User: The target is the protein-export chaperone SecB from Dysosmobacter: MNMENNCILKLNHLLFDEITFNRVNFKSKNDLQVEFGFAFNKRENGEFVSSIRIIGTKKDEYNFVVRASGYFQISEAVEDSDILIQQNAIAIVFPYIRSQISLLTAQPEVDPVILPPMNIAQMVKESIENQHKTESSTTN

The starting nanobody, numbered sequentially along its chain, is: QVQLVESGGGLVRTGGSLRLSCAASGSDLSSSYWKWYRQAPGLQREWIATIWPNGYTNYASSVEGRFTGSRENEETVYLYLNNLEPEDTAVYYCEVIVVRVFEDYWGQGTQVTVSS

Predicted starting complex, target first:
């Protein structure tokens, strides 16, 4: 983690809002399907919340959901770099999600899941663009 | 943005059955999962079922064996209520959780009334 990036963002709290694992049957040979969602909610006085939600589905074996939120404080002059701040905040929260999924799947009769390194910046960028496109389509 | 409409509620006698439906429109729901809740007057909202993307459904113990949830398609889910009792009288709500856009949507609810 770059010290310069940490000076701009201070993580005050990290919470797991939801951790759910539901086993439906014995081990299967189906692939695990995962989807991520990201959220960024501005608050007052340079505070904001960045959240990650992941759903995992392994057909005929299990489902899981993990949701985590990081509560951040940022110094002033932030508005012009919102995308970069969102990317950095999610990058701080993401390792906690990865660790929690590893723990959830470190049990008997489950193949362990370790999420690979991912391009967080690109994933956040795509998430924001998809939300923007959806809103434009609705308004016609 | 997603709009949810519950329907299928009504008045039914004890031992009767109803099918509730929840239909969504307005967004891509491919990564969504759904929950059913109910709220009787003066009580807290009670979770009753979760319908996962692969069609598997979890139930609260209070309704297991009597209620069945199913997913018709990406935009519609059902809740079959069987062997209804007066204690099942409540407003029934559905929620859709759309993971990819990090949005949770609720319907306005549908009333179920079970008479003696």
């Amino acid at each position: 983690m770059n010290m310069e990036n940490n000076c701009i963002l201070k993580l005050n709290h990290l919470l797991f809002d939801e951790i759910t694992f539901n086993r439906v049957n014995f081990k299967s040979k189906n692939d695990l399907q995962v989807e991520f969602g990201f959220a960024f909610n501005k608050r007052e006085n340079g505070e904001f919340v960045s959240s990650i939600r992941i759903i995992g589905t392994k057909k005929d074996e299990y489902n899981f959901v993990v949701r985590a939120s990081g509560y951040f404080q940022i110094s002033e002059a932030v508005e012009d770099s919102d995308i970069l701040i969102q990317q950095n905040a999610i990058a701080i929260v993401f390792p906690y999600i990865r660790s929690q999924i590893s723990l959830l799947t470190a049990q008997p009769e489950v193949d362990p899941v370790i999420l690979p390194p991912m391009n967080i910046a690109q994933m956040v960028k795509e998430s924001i663009e998809n939300q923007h496109k959806t809103e434009s389509s609705t308004t016609n | 943005q997603v709009q949810l409409v519950e329907s299928g509620g009504g008045l039914v006698r004890t031992g009767g059955s109803l099918r509730l439906s929840c239909a969504a429109s307005g967004s891509d729901l491919s990564s969504s999962y759904w929950k059913w809740y109910r709220q009787a007057p003066g009580l807290q909202r009670e979770w009753i079922a979760t319908i996962w993307p692969n069609g598997y459904t979890n139930y609260a113990s209070s309704v297991e064996g009597r209620f069945t949830g199913s997913r018709e398609n990406e935009e519609t889910v059902y809740l079959y209520l069987n062997n209804l009792e007066p204690e099942d009288t409540a407003v029934y709500y559905c929620e859709v959780i759309v993971v990819r856009v990090f949005e949770d949507y609720w319907g306005q609810g549908t009333q179920v009334t079970v008479s003696s």

All structures and binding effects here are computed, not measured.

Binder Phe102, in CDR3, lies against target Gly37, Phe38, Ala39, Ser51, Ile52, Arg53 and Arg67. Which binds more strongly, Phe102 to Gln or the starting sequence?

Model: The starting sequence is predicted to bind more strongly and remains the parent sequence. The variant cannot be placed reliably on the target. A flexible polar amide probably cannot replace a flat ring covering these strand residues.

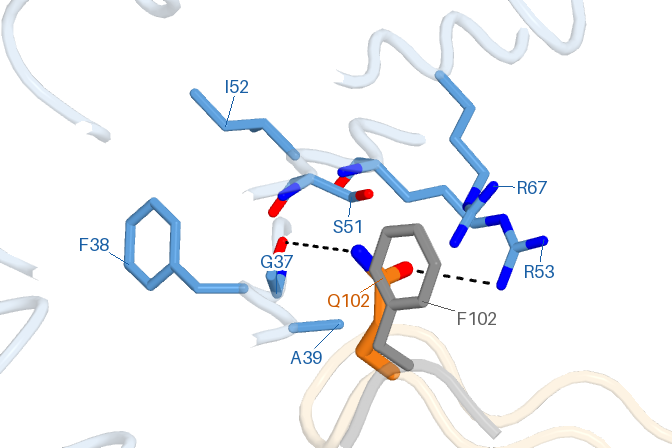
Phe102 to Gln beside target Gly37, Phe38, Ala39 and Arg53, with the old side chain gray, the new one orange and target residues blue. Here and below, any dashes link polar atoms that lie close in one sampled model; a bond that most other predictions lack is treated as absent in the text.

User: Binder Ser31, in CDR1, touches target Glu35. Is Ser31 to Leu positive, negative or null for affinity?

Model: Positive, by prediction, so it enters the parent sequence. Leucine reaches target Gln33 and Val34 as well as Glu35, and binder Val99 picks up target Ile54. The longer nonpolar side chain likely covers more of the strand.

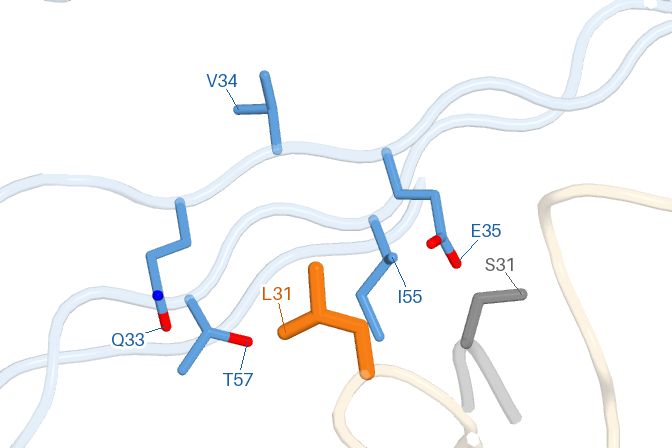
Ser31 to Leu near target Gln33, Val34 and Glu35.

User: Binder Arg100, in CDR3, forms a salt bridge with target Glu35. Does Arg100 to Lys improve affinity?

Model: No, computed affinity is steady, and arginine stays. Lysine still leans on Glu35 but loses the salt bridge, suggesting that this pairing adds little.

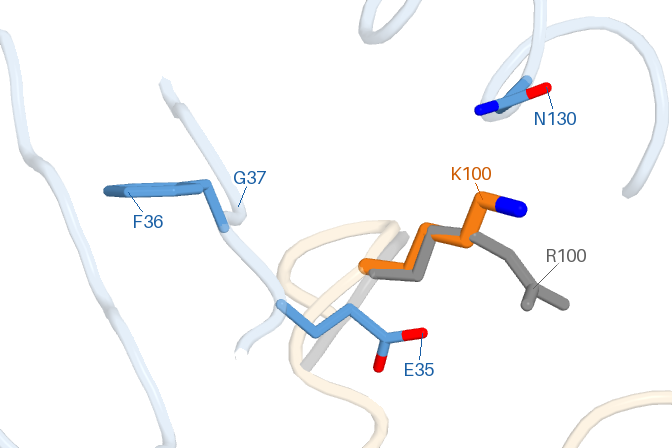
Arg100 to Lys near target Glu35.

User: Binder Val99, in CDR3, nestles against target Phe36, Arg53, Ile54 and Ile55. Does Val99 to Pro help or hurt?

Model: It hurts badly in the prediction, leaving no dependable binding arrangement, so valine stays. Proline restricts the backbone and lacks an amide hydrogen, which may stop the loop from lying along the target's strands.

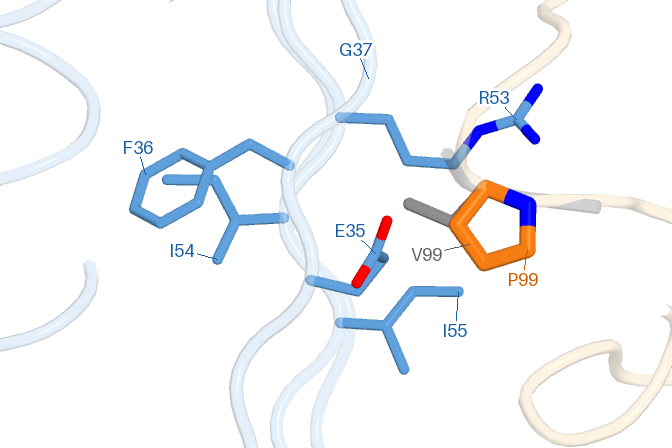
Val99 to Pro beside target Phe36, Arg53, Ile54 and Ile55.

User: Binder Lys35, in CDR1, has no consistent contact with the target. Is Lys35 to Asn a gain or a loss?

Model: Seemingly a wash for predicted binding, and lysine is retained. Asparagine makes no lasting contact either, so this position probably contributes little directly.

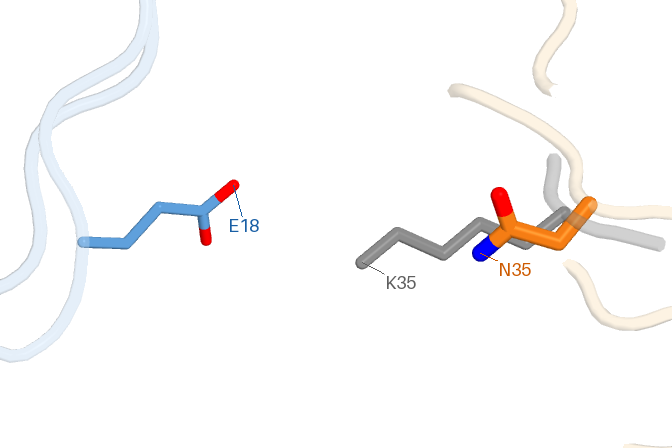
Lys35 to Asn with target Glu18.

User: Binder Leu31 rests on target Gln33, Val34 and Glu35. How does Leu31 to Gly rank against the parent sequence?

Model: The parent sequence is expected to bind more strongly, so leucine stays. Glycine only grazes target Glu35 and Ile55, and binder Arg100 loses its packing against Glu35. Removing the side chain presumably gives up the coverage that leucine provides.

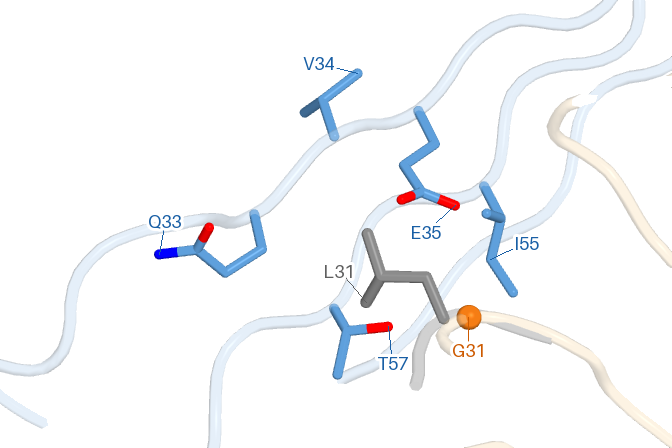
Leu31 to Gly near target Gln33, Glu35 and Ile55.

User: Binder Asn54, in CDR2, hydrogen-bonds to target Asn63. How would you rate Asn54 to Tyr?

Model: Most likely positive for modelled affinity, and it joins Leu31 in the parent sequence. Tyrosine gives up the hydrogen bond and settles against target Thr57 and Lys59. A broad ring on threonine's methyl group and lysine's hydrocarbon stem may be worth more than that polar link.

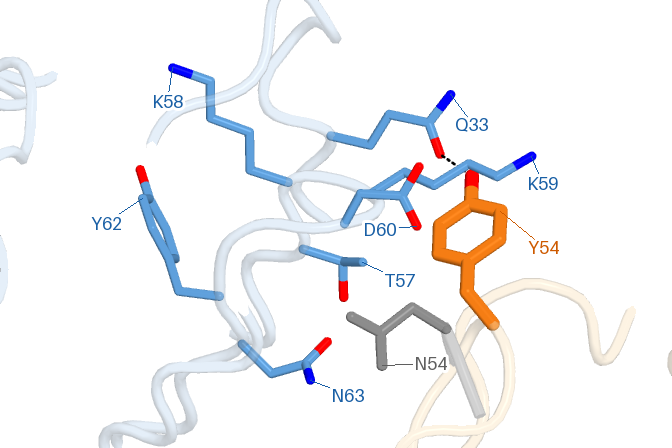
Asn54 to Tyr among target Thr57, Lys59 and Asn63.

User: Binder Val101, in CDR3, just brushes Gln131 on a target helix. Does Val101 to Ser raise affinity?

Model: No, predicted affinity holds level, and valine remains. Serine has no persistent target contact. Elsewhere, binder Leu31 meets target Ile55 and the binder's Val98 backbone hydrogen-bonds to target Arg53, while binder Ile97 loses Arg53. These shifts may offset one another, and the Gln131 contact looks dispensable.

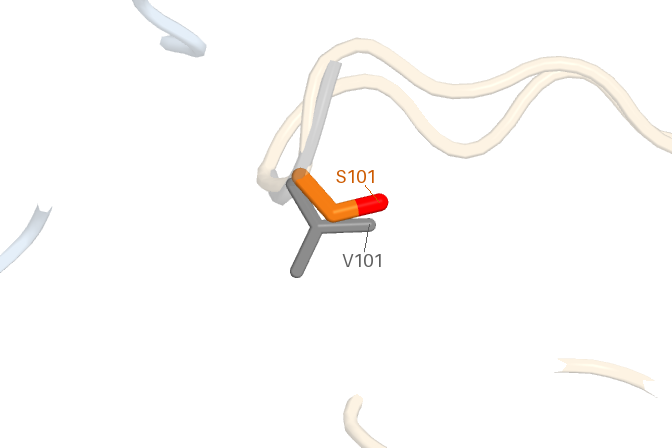
Val101 to Ser, with no target residue close enough to draw.

User: Binder Leu31 currently contacts target Gln33 and Glu35. Does Leu31 to Tyr help or hurt?

Model: It is predicted to hurt, so leucine is kept. Tyrosine touches only Gln33. Binder Val99 gains target Glu35, but binder Pro53 loses target Thr57. With serine, glycine and tyrosine all trailing leucine, the site seems to suit a medium-sized aliphatic side chain.

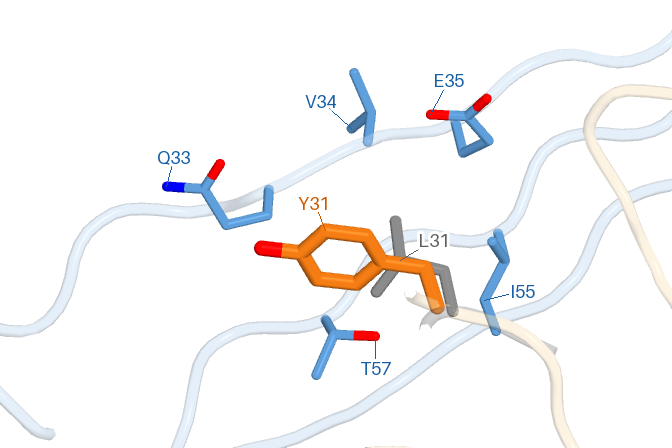
Leu31 to Tyr near target Gln33 and Glu35.

User: Binder Phe102 still spans target Gly37 to Ala39, Ser51 to Arg53, and Arg67. Would Phe102 to Arg be a gain or a loss?

Model: A large predicted loss, with no reliable placement on the target, so phenylalanine stays. Arginine would remove the aromatic ring and bring positive charge near target Arg53 and Arg67, both plausible penalties.

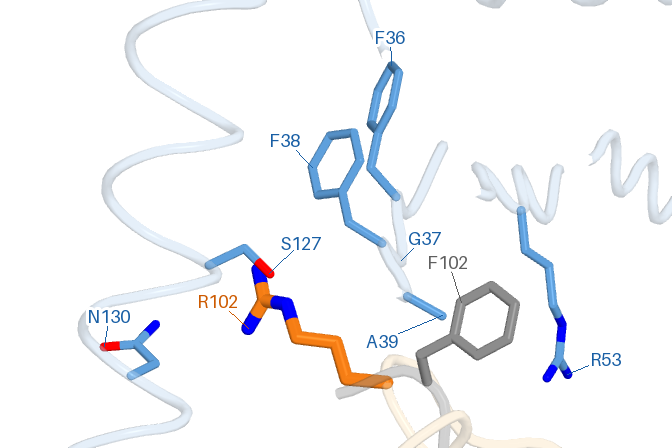
Phe102 to Arg near target Gly37, Phe38, Ala39 and Arg53.

User: Binder Tyr56, in CDR2, sits against Val24 in a target loop. Which binds more strongly, Tyr56 to Glu or the parent sequence?

Model: The variant appears stronger in the prediction and becomes the parent sequence. Glutamate keeps the Val24 contact and adds a hydrogen bond to the backbone of target Asp60. That bond may outweigh any repulsion from Asp60's nearby negative side chain.

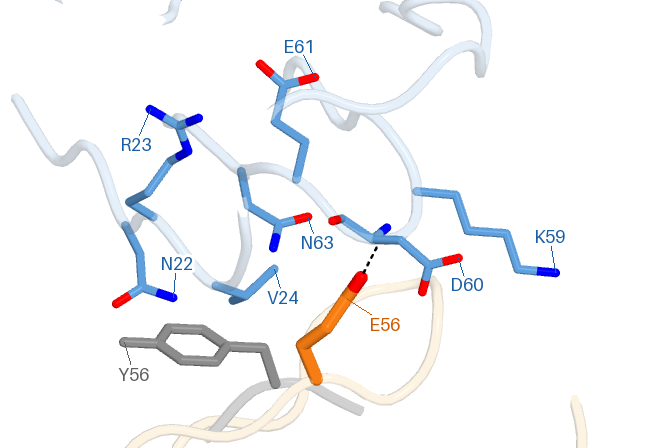
Tyr56 to Glu near target Val24, Lys59 and Asp60.

User: Binder Tyr54 lies on target Thr57 and Lys59. With Glu56 present, is Tyr54 to Asn positive, negative or null?

Model: Strongly negative for computed affinity, so tyrosine remains. Asparagine touches Thr57 but not Lys59, and does not recover its earlier bond to target Asn63. Binder Gln1, Leu31 and Pro53 lose target Thr138, Gln33 and Thr57, respectively, although binder Asp104 gains a salt bridge with target Arg67. The ring may help seat the surrounding interface.

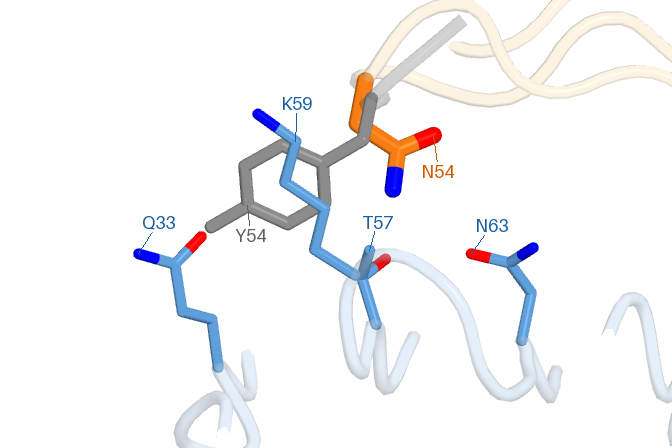
Tyr54 to Asn near target Thr57, Lys59 and Asn63.

User: Binder Phe102 covers the same patch around target Gly37, Ile52 and Arg53. Does Phe102 to Leu improve affinity?

Model: No, predicted affinity drops sharply, and phenylalanine is retained. Leucine reaches most of the patch but misses Ile52. Binder Trp52, Pro53 and Val99 also lose target Thr20, Thr57 and Ile54, respectively. Hydrophobicity alone seems insufficient, and a ring's flat shape probably matters.

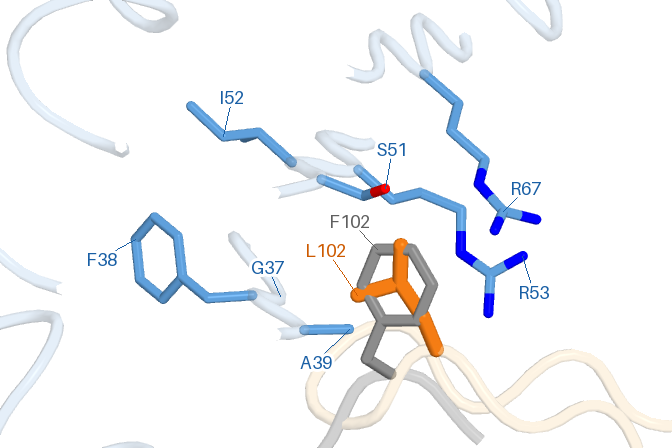
Phe102 to Leu beside target Gly37, Ala39, Ile52 and Arg53.

User: Starting again from binder Phe102 on that patch, does Phe102 to Tyr help or hurt?

Model: Neither, as modelled, so the parent sequence is unchanged. Tyrosine preserves all the ring's contacts, though binder Gln1 loses target Thr138. Since glutamine, arginine and leucine fare worse, aromatic character looks like the requirement, with the hydroxyl simply tolerated.

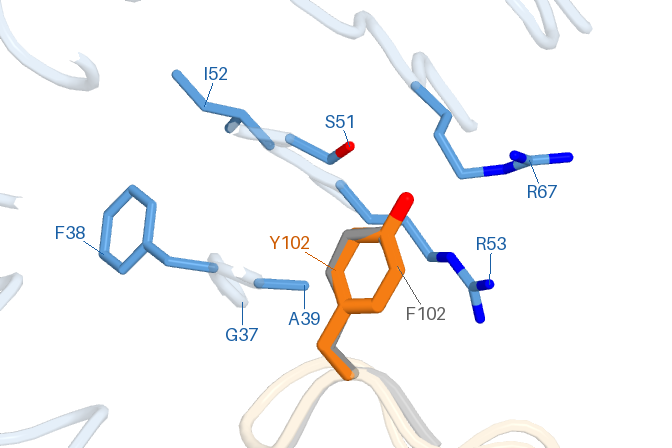
Phe102 to Tyr beside target Gly37, Ala39, Arg53 and Arg67.

User: Binder Asn58, in CDR2, hydrogen-bonds to target Asn22. Is Asn58 to Thr a gain or a loss?

Model: Seemingly neither for predicted binding, and asparagine stays. Threonine also hydrogen-bonds to Asn22, so either small polar side chain appears to serve.

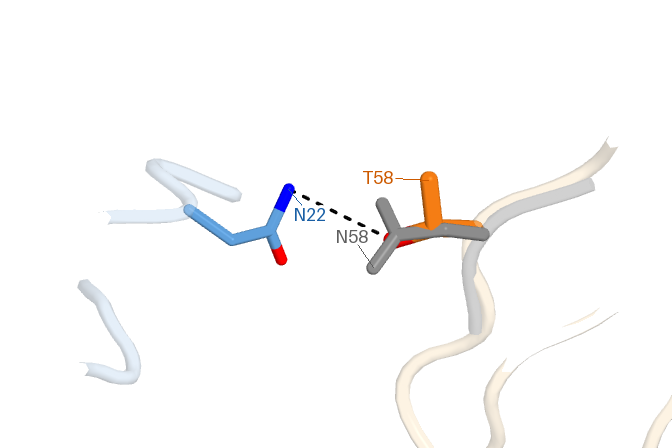
Asn58 to Thr near target Asn22.

User: Binder Arg100 still touches target Glu35 and pairs with its charge. With Tyr54 and Glu56 in place, how does Arg100 to Lys rank against the parent sequence?

Model: They look equivalent in predicted strength, so arginine is kept. Lysine again contacts Glu35 without the salt bridge, and binder Gln1 loses target Thr138. The bridge thus seems optional in both backgrounds.

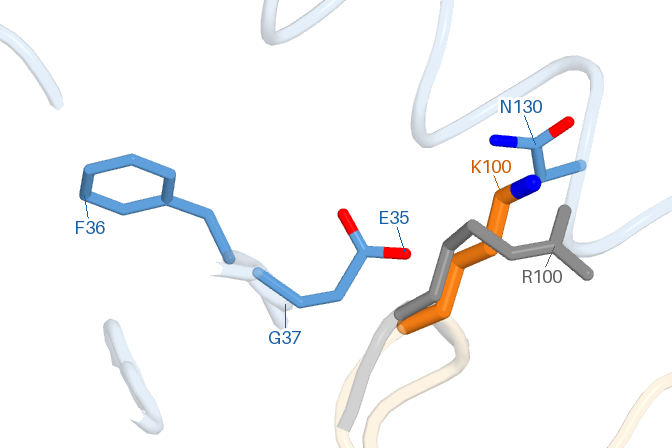
Arg100 to Lys beside target Glu35 and Phe36.

User: Binder Val98, in CDR3, has no stable target contact. How would you rate Val98 to Trp?

Model: Strongly negative for expected affinity, so valine stays. Tryptophan makes no stable target contact either, so contacts do not explain the drop. Its bulk might distort the loop that positions binder Val99 and Phe102.

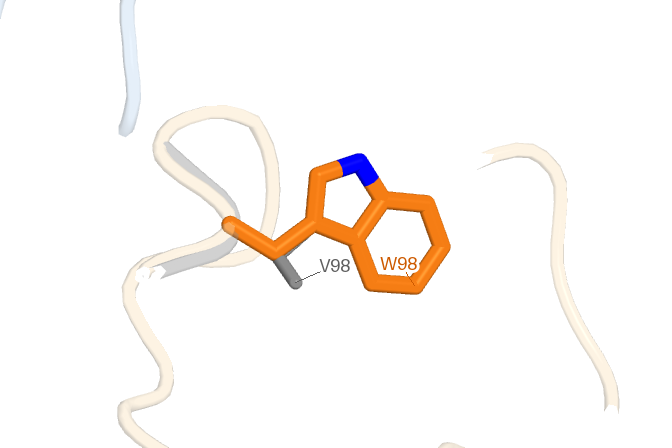
Val98 to Trp, with no target residue near enough to show.

User: Which design is best overall, and what does this target want from a binder?

Model: The best carries the substitutions Ser31 to Leu, Asn54 to Tyr and Tyr56 to Glu. It is predicted to bind far more strongly than the start, with a confidently modelled interface.

Its sequence is: QVQLVESGGGLVRTGGSLRLSCAASGSDLSLSYWKWYRQAPGLQREWIATIWPYGETNYASSVEGRFTGSRENEETVYLYLNNLEPEDTAVYYCEVIVVRVFEDYWGQGTQVTVSS

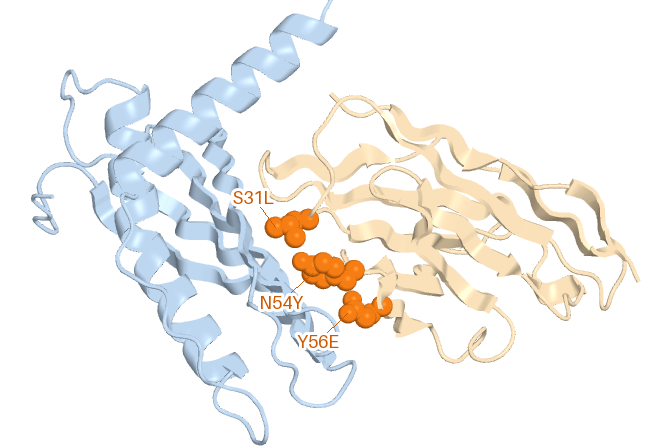
The final complex, with the target pale blue, the binder pale orange and side chains that differ from the start as orange spheres.

The predictions favor a binder that covers the target's strands with well-fitted side chains. In CDR3, that means phenylalanine or tyrosine at 102, over target Gly37 to Ala39 and Ser51 to Arg53. It also means valine at 99, which packs among target Phe36, Arg53, Ile54 and Ile55 and forms a backbone hydrogen bond with Gly37.

In CDR1, they favor leucine at 31, against target Gln33 and Glu35. In CDR2, they favor tyrosine at 54, against target Thr57 and Lys59, and glutamate at 56, reaching the Asp60 backbone. Binder Tyr33, Trp52, Pro53, Ile97 and Asp104 also contact the target, but their side chains remain untested.

There is some latitude at binder positions 35, 58, 100 and 101, where the substitutions tried make little predicted difference. The predictions argue against non-aromatic residues at 102, proline at 99, tryptophan at 98, asparagine at 54, and either very small residues or tyrosine at 31.